# A minibinder against a Motilibacter GNAT acetyltransferase

A leucine on a β-strand, offering its hydrophobic side chain to an incoming partner, is the landmark of this site on a GNAT family acetyltransferase from Motilibacter. Nearby loops and a stretch of helix complete the surface.

Target sequence: MQTAPHPLLVEAAGLDDPAVAGLVRAAEDELRERYPEDDDLGPQVVALRWLLARRGDDPVGVVAVCPAGPGAGELKRMYVAAGARRTGVARALLVAAEDAARELGLRVLRLETGTRQPEAMALYEACGYDPIEGFGYWAGHPLSRCYEKSL

Starting minibinder, 90 residues: NPIEKLKDAFAKFLKASNSSKTDHKEIRKIYKEFDKALEDFAEKSDGEDLKELVKWMKDDLSPGEKNALAQLFMYYIEDDDFKEKLTLGR

Co-folded model of the target and the binder:
Amino acid sequence: MQTAPHPLLVEAAGLDDPAVAGLVRAAEDELRERYPEDDDLGPQVVALRWLLARRGDDPVGVVAVCPAGPGAGELKRMYVAAGARRTGVARALLVAAEDAARELGLRVLRLETGTRQPEAMALYEACGYDPIEGFGYWAGHPLSRCYEKSL
Amino acid sequence: NPIEKLKDAFAKFLKASNSSKTDHKEIRKIYKEFDKALEDFAEKSDGEDLKELVKWMKDDLSPGEKNALAQLFMYYIEDDDFKEKLTLGR
């Protein structure tokens, strides 16, 4: 029987939860730090579903599933707190987001990340996302990399 | 009235988007209604309807909400002049 230090749970949440709002602010701060030449972070996130990861009682990660056209969704604001990285949180968030997207009737899930986030690109490729041409707000941005997965 | 349906559906969608308590079945209904309202407006509207929509977006939505709605319309609209008006020449 294996022992685990703290259970990792992912559940539905919303911006009305201070834990979600705090992690979103941290995500935005990190994006500004990594891309100081960018003037903005894009449009306001309007999500079909926010997901919050907790390890024990600690909020450790978030992601939003957002609408991206008929039958399509987009992941925005994927973020894992620095102290919880490389412990499976991002993969757990992806699995939960894909499950939520299927329950919402979406057939494809897309995302955008940047070339200064090589750990994110590696994760998405390992999870079966394929690179695609840029889409939406970030289409044509030189530091942008876009991916999709059929659900 | 396509414009009024779109306004109502977007308001419901924004409220659900912020809430942790709305279940998946309810969110799916709200999104399908909103998605249909977007599609109907994009298909059925004329230039006067577009002008009314743009004025409402400018007058009644925050900049973030306006940009979010404009981005969602990009999936349904082929007309480059219409797209430009929705983004207001970012």

All structures and binding changes here are computed predictions, not laboratory measurements.

That leucine is the target's L48, and binder residues F13, I27 and Y31 gather around it. The binder's helix 1 runs along target V46 and A47, and the following loop reaches target D16 and R49. Helix 2 meets target E103 and L104, while helix 4 covers the target's P67–P70 segment. Each mutant is made from, and compared with, the working design, the best one so far.

## The loop and helix 2

With T22→A in the binder's loop, predicted binding stays about the same. Residue 22 hydrogen-bonds to target R49 through its backbone, which alanine also does, so the threonine side chain seems dispensable. The working design keeps T22.

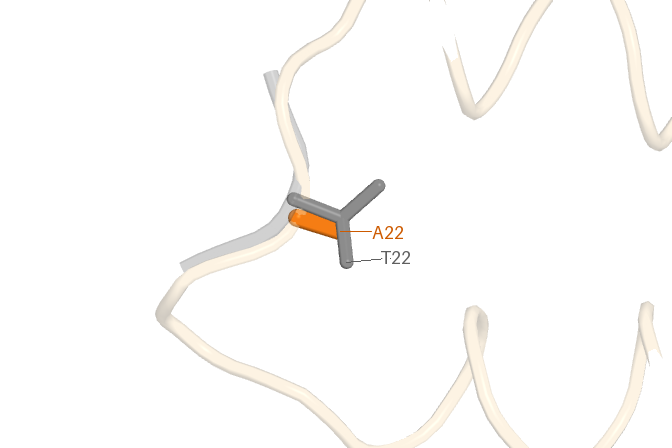
T22→A, with the old side chain gray and the new one orange; target residues, blue in close-ups, are too distant to appear here. Throughout, dashed lines are the polar contacts of just the one model drawn; the text counts only contacts that most of the models share.

The mutant with N18→M in helix 1 and H24→W in helix 2 is predicted to be a far weaker binder. Beforehand, N18 shares a backbone hydrogen bond with target D16, and H24 just grazes target R49, E103 and L104. The mutant cannot be placed reliably on the target, so its contacts offer no explanation, and neither substitution can be singled out.

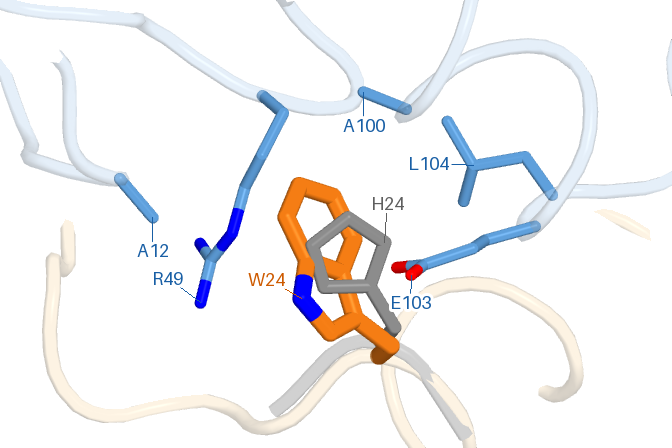
H24→W beside target R49, A100, E103 and L104.

Carrying I27→S in helix 2 and Y75→F in helix 4, the modelled complex appears far less stable. I27 normally rests against target L48 and L104, and Y75 against target A68 and G69. One substitution removes hydrophobic bulk and the other a hydroxyl, but with the binding mode again uncertain, their effects cannot be separated.

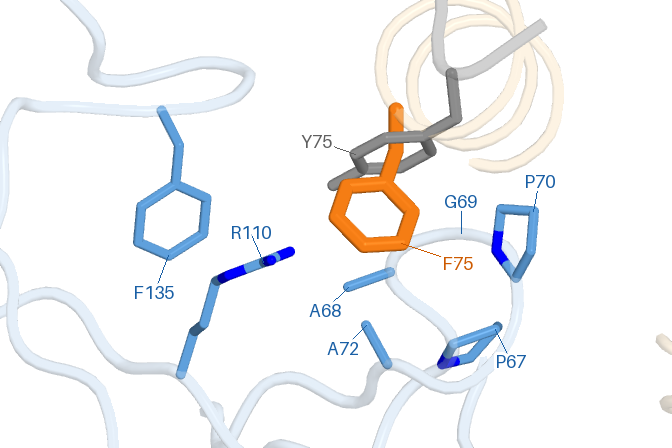
Y75→F laid onto the earlier design's pose, near target P67, A68, G69 and P70.

With D23→S in the loop and Y31→W in helix 2, the binder is expected to attach more firmly, and this becomes the working design. Residue 23 only brushes target R49 in either form. Tryptophan gives up the tyrosine's hydrogen bond to the backbone of target G69 but still lies on L48 and P67, a nonpolar patch that plausibly suits its broader ring. Binder N67 and Q71 also gain contact with target P43. W31 looks the likelier contributor, though the pair does not isolate it.

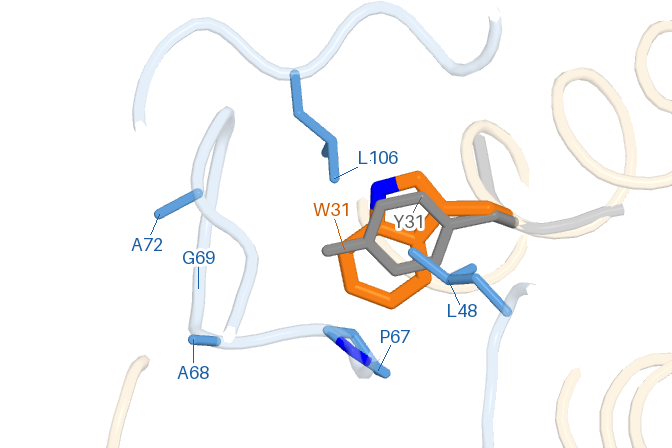
Y31→W among target L48, P67, A68 and G69.

## The flanks of the L48 patch

When Y76→D is applied in helix 4, predicted binding weakens. The tyrosine lies against target G69 and P70, whereas aspartate finds no lasting contact, and helix 1 loses some of its own. A short, charged side chain is probably a poor replacement for an aromatic ring against proline.

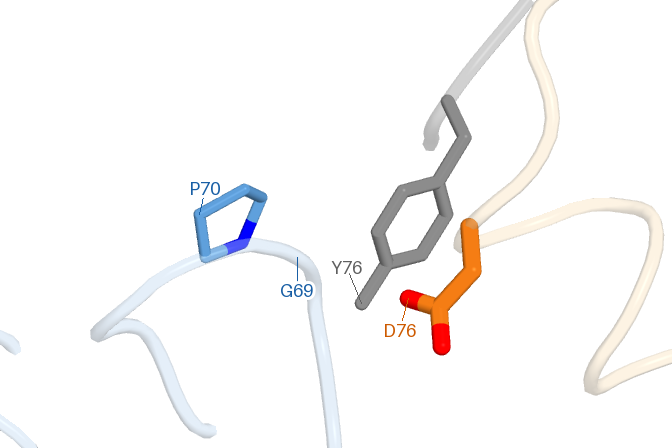
Y76→D next to target G69 and P70.

The L14→M mutant, altered in helix 1, is also computed to bind more weakly. Both side chains touch target V46, so the local contact does not explain it. The cost may lie elsewhere: despite some gains, binder F13 leaves target P67, and binder N67 and Q71 leave target P43.

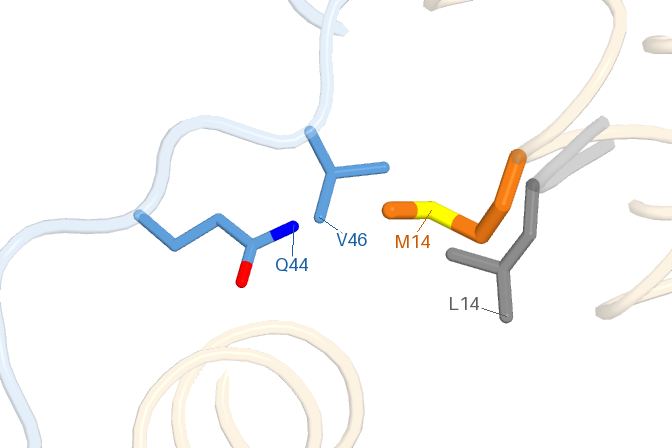
L14→M beside target Q44 and V46.

Carrying S20→H in the loop and Y76→W, the complex appears less stable in the model. S20 hydrogen-bonds to target D16 through both backbone and side chain; histidine loses these bonds and keeps only the contact with target A13. W76 fails to settle on target G69 and P70, which suggests that being aromatic is not enough there. Either loss could account for the result.

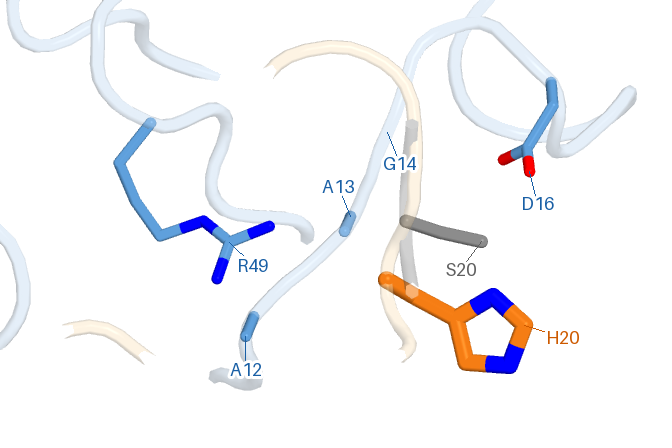
S20→H near target A13, G14, D16 and R49.

With I27→S alone, the binder is expected to hold less firmly. Isoleucine fits against target L48 and L104, while serine scarcely reaches them. A small polar group probably leaves these leucines poorly covered, which may also have contributed when this substitution was paired with Y75→F.

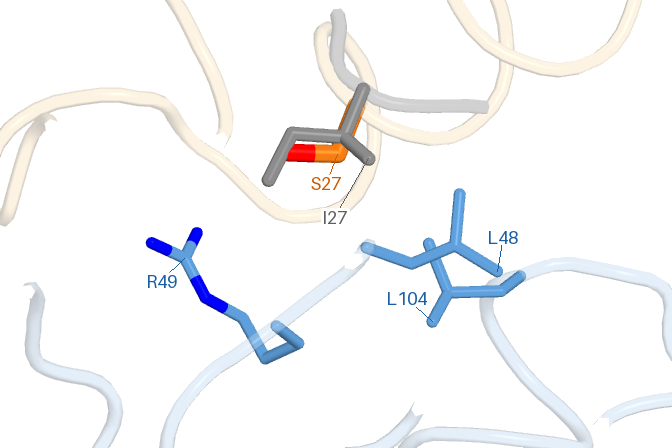
I27→S facing target L48, R49 and L104.

Following S20→N and I27→L, predicted binding is greatly reduced. Leucine keeps target L48 and L104 and adds R49. Asparagine, like histidine, retains target A13 but loses the hydrogen bonds to D16, and binder N18 loses its backbone bond to that aspartate too. The contacts point toward the loop, although the leucine's different shape may also matter.

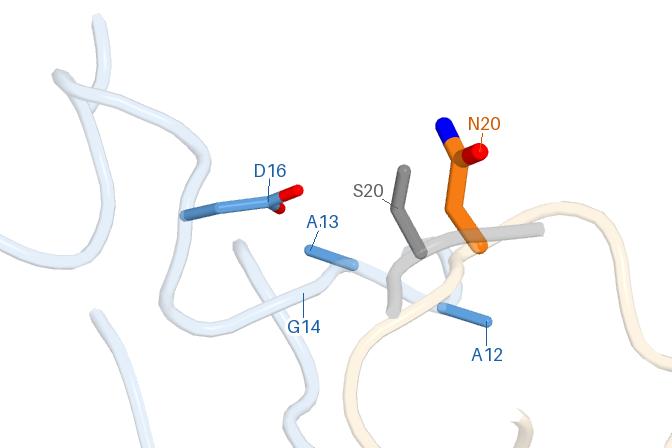
S20→N beside target A12, A13, G14 and D16.

## Helix 2 against the target's helix

When H24→I is applied, modelled binding strengthens, and the substitution enters the working design. Histidine at this stage touches target R49 and E103 and hydrogen-bonds to the glutamate. Isoleucine gives up that bond but spreads across target R49, A100, E103 and L104. Despite its charges, this spot seems to reward nonpolar packing, for which arginine and glutamate offer their aliphatic stems. Binder N18 also shifts from target D16 to the backbone of V45 and A47, so some of the gain may be indirect.

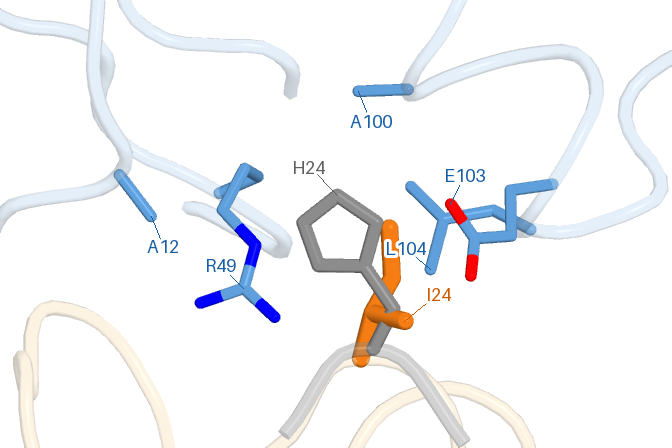
H24→I among target R49, A100, E103 and L104.

The mutant combining N18→Q with the reversion W31→Y is a weaker binder by prediction. N18 had been hydrogen-bonding to target L15, V45, A47 and W50; the longer glutamine makes only backbone bonds to L15 and D16. Tyrosine still meets target L48 and P67, with a smaller ring. Both changes could contribute.

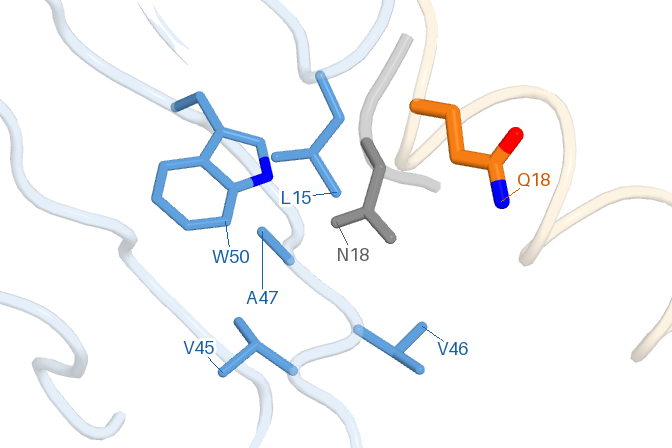
N18→Q near target L15, V45, A47 and W50.

Carrying I24→S and W31→Y, the computed complex appears less stable. Serine hydrogen-bonds to target R49 and E103 but loses A100 and L104, and tyrosine recovers its bond to the backbone of target G69. Across the pair, added hydrogen bonds apparently fail to repay the lost nonpolar surface.

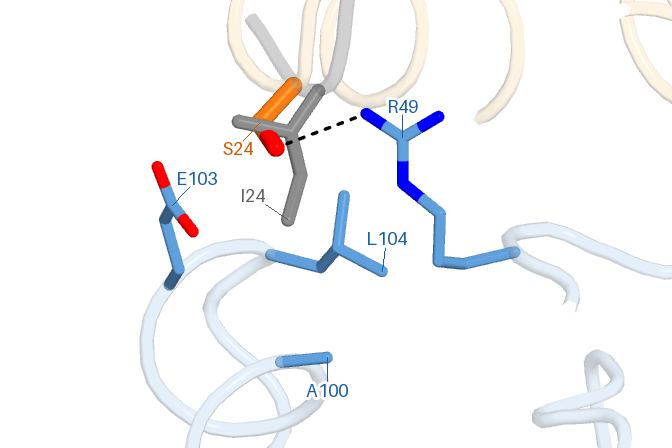
I24→S facing target R49, A100, E103 and L104.

With I27→M and R28→K in helix 2, the binder is predicted to attach more firmly, and both are carried forward. Methionine touches target L48, as isoleucine did. Lysine keeps the arginine's packing against target L104 and its hydrogen bond to the E103 backbone, dropping the one to L104. These local changes do not explain the gain. Farther off, binder F13 adds target A47, binder L14 regains target V46, and binder N18 returns to target D16, so the pair may subtly reseat helix 1.

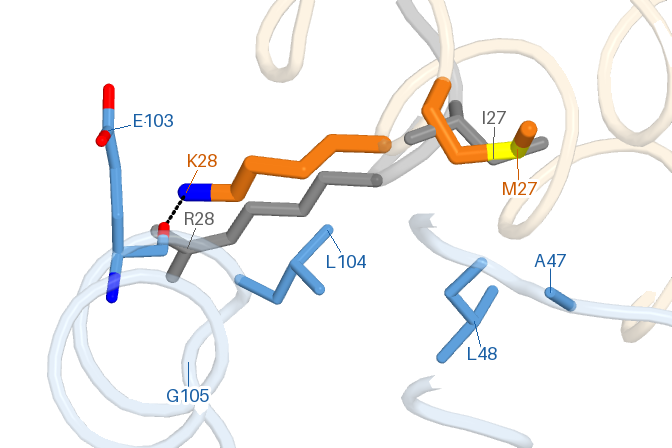
I27→M and R28→K with target A47, L48, E103 and L104.

## Helices 1 and 4 and the patch between them

Following S17→N in helix 1, predicted binding is reduced. Asparagine preserves the serine's hydrogen bond to the backbone of target A47 and adds packing against V46 and A47. However, binder N18, K28 and Y75 lose hydrogen bonds to target L15, E103 and E74, respectively. The larger side chain may nudge the binder out of register.

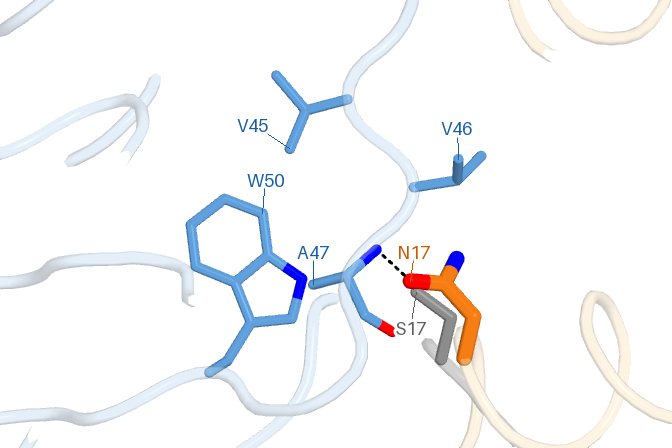
S17→N beside target V45, V46, A47 and W50.

When W31→N is applied, the hold on the target is expected to weaken. Tryptophan spans target L48 and P67, but asparagine reaches only L48, and binder Y75 loses target E74 and G136. As a lone substitution, this is the cleanest evidence that position 31 benefits from a large hydrophobic surface.

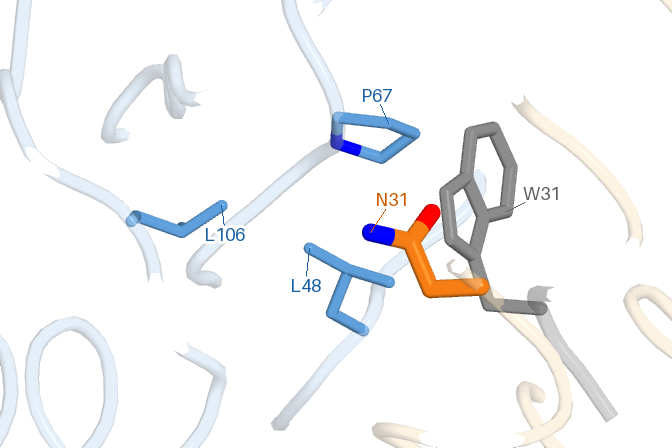
W31→N near target L48, P67 and L106.

The mutant pairing S17→N with S19→N in the loop is predicted to bind more weakly. Residue 19 stays at the fringe, skimming target D16. N17 again adds packing on target V46 and A47, and the same hydrogen bonds disappear elsewhere, so S17→N is probably enough to explain the result.

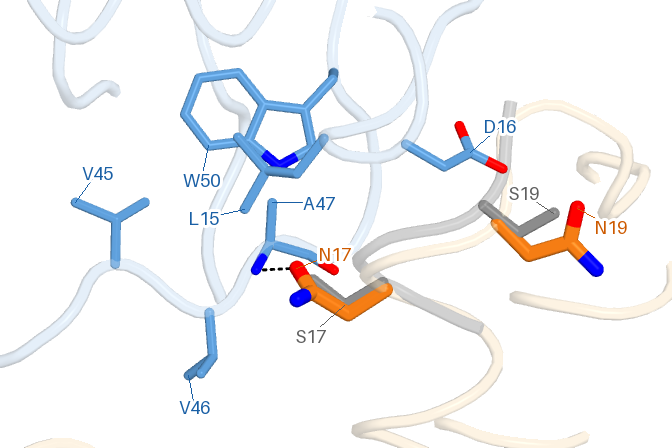
S17→N and S19→N with target L15, D16, V46 and A47.

Carrying S19→N and Y75→F, the modelled complex appears far less stable. N19 again hardly meets the target. Y75 lies on target A68 and G136 and hydrogen-bonds to E74; phenylalanine cannot make that bond and rests on A68 and G69 instead. Neighboring binder Y76 also loses contacts with target P67 and A68. The missing hydroxyl is a reasonable suspect, since both mutants containing Y75→F fare very poorly, but that substitution is never tested alone.

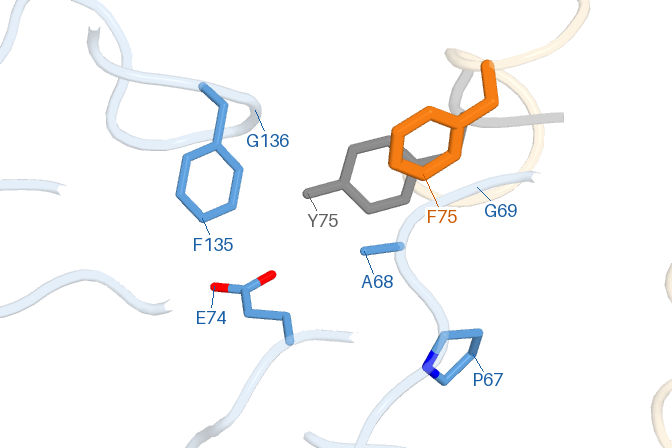
Y75→F among target A68, G69, E74 and G136.

## The whole interface

The best design carries D23→S, H24→I, I27→M, R28→K and Y31→W. It is predicted to bind far better than the starting design, and its interface is modelled with confidence.

Final sequence: NPIEKLKDAFAKFLKASNSSKTSIKEMKKIWKEFDKALEDFAEKSDGEDLKELVKWMKDDLSPGEKNALAQLFMYYIEDDDFKEKLTLGR

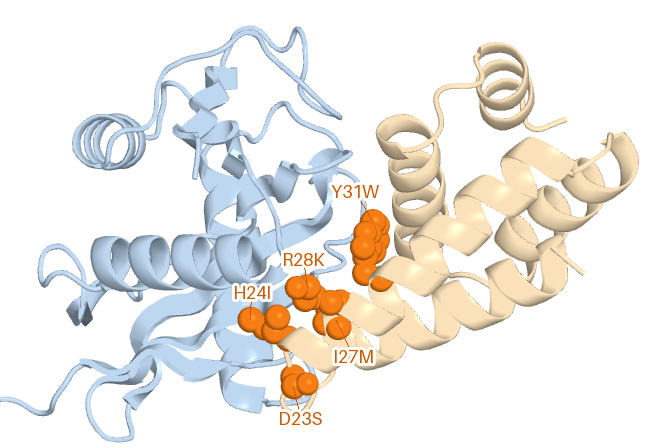
The final complex, with the target pale blue, the binder pale orange and the side chains that differ from the start as orange spheres.

The predictions favor a hydrophobic face on the binder's helix 2: isoleucine at 24 against target R49, A100, E103 and L104, methionine at 27 on target L48, and tryptophan at 31 across target L48 and P67. Lysine at 28 reaches the backbone of target E103. Only I24 shows its benefit as a single substitution; the others arrive in pairs.

Around that face, they favor keeping binder F13 and L14 against target V46, small serines at 17 and 20 for hydrogen bonds to target A47 and D16, and asparagine at 18. In helix 4 they favor tyrosines at 75 and 76, the first reaching target E74 and the second covering target G69 and P70.

They argue against small polar residues at 27 and 31, and probably at 24, and against methionine at 14 or aspartate at 76. Enlarging S17 also looks costly, as do, less certainly, enlarging S20 or Y76 and removing the Y75 hydroxyl.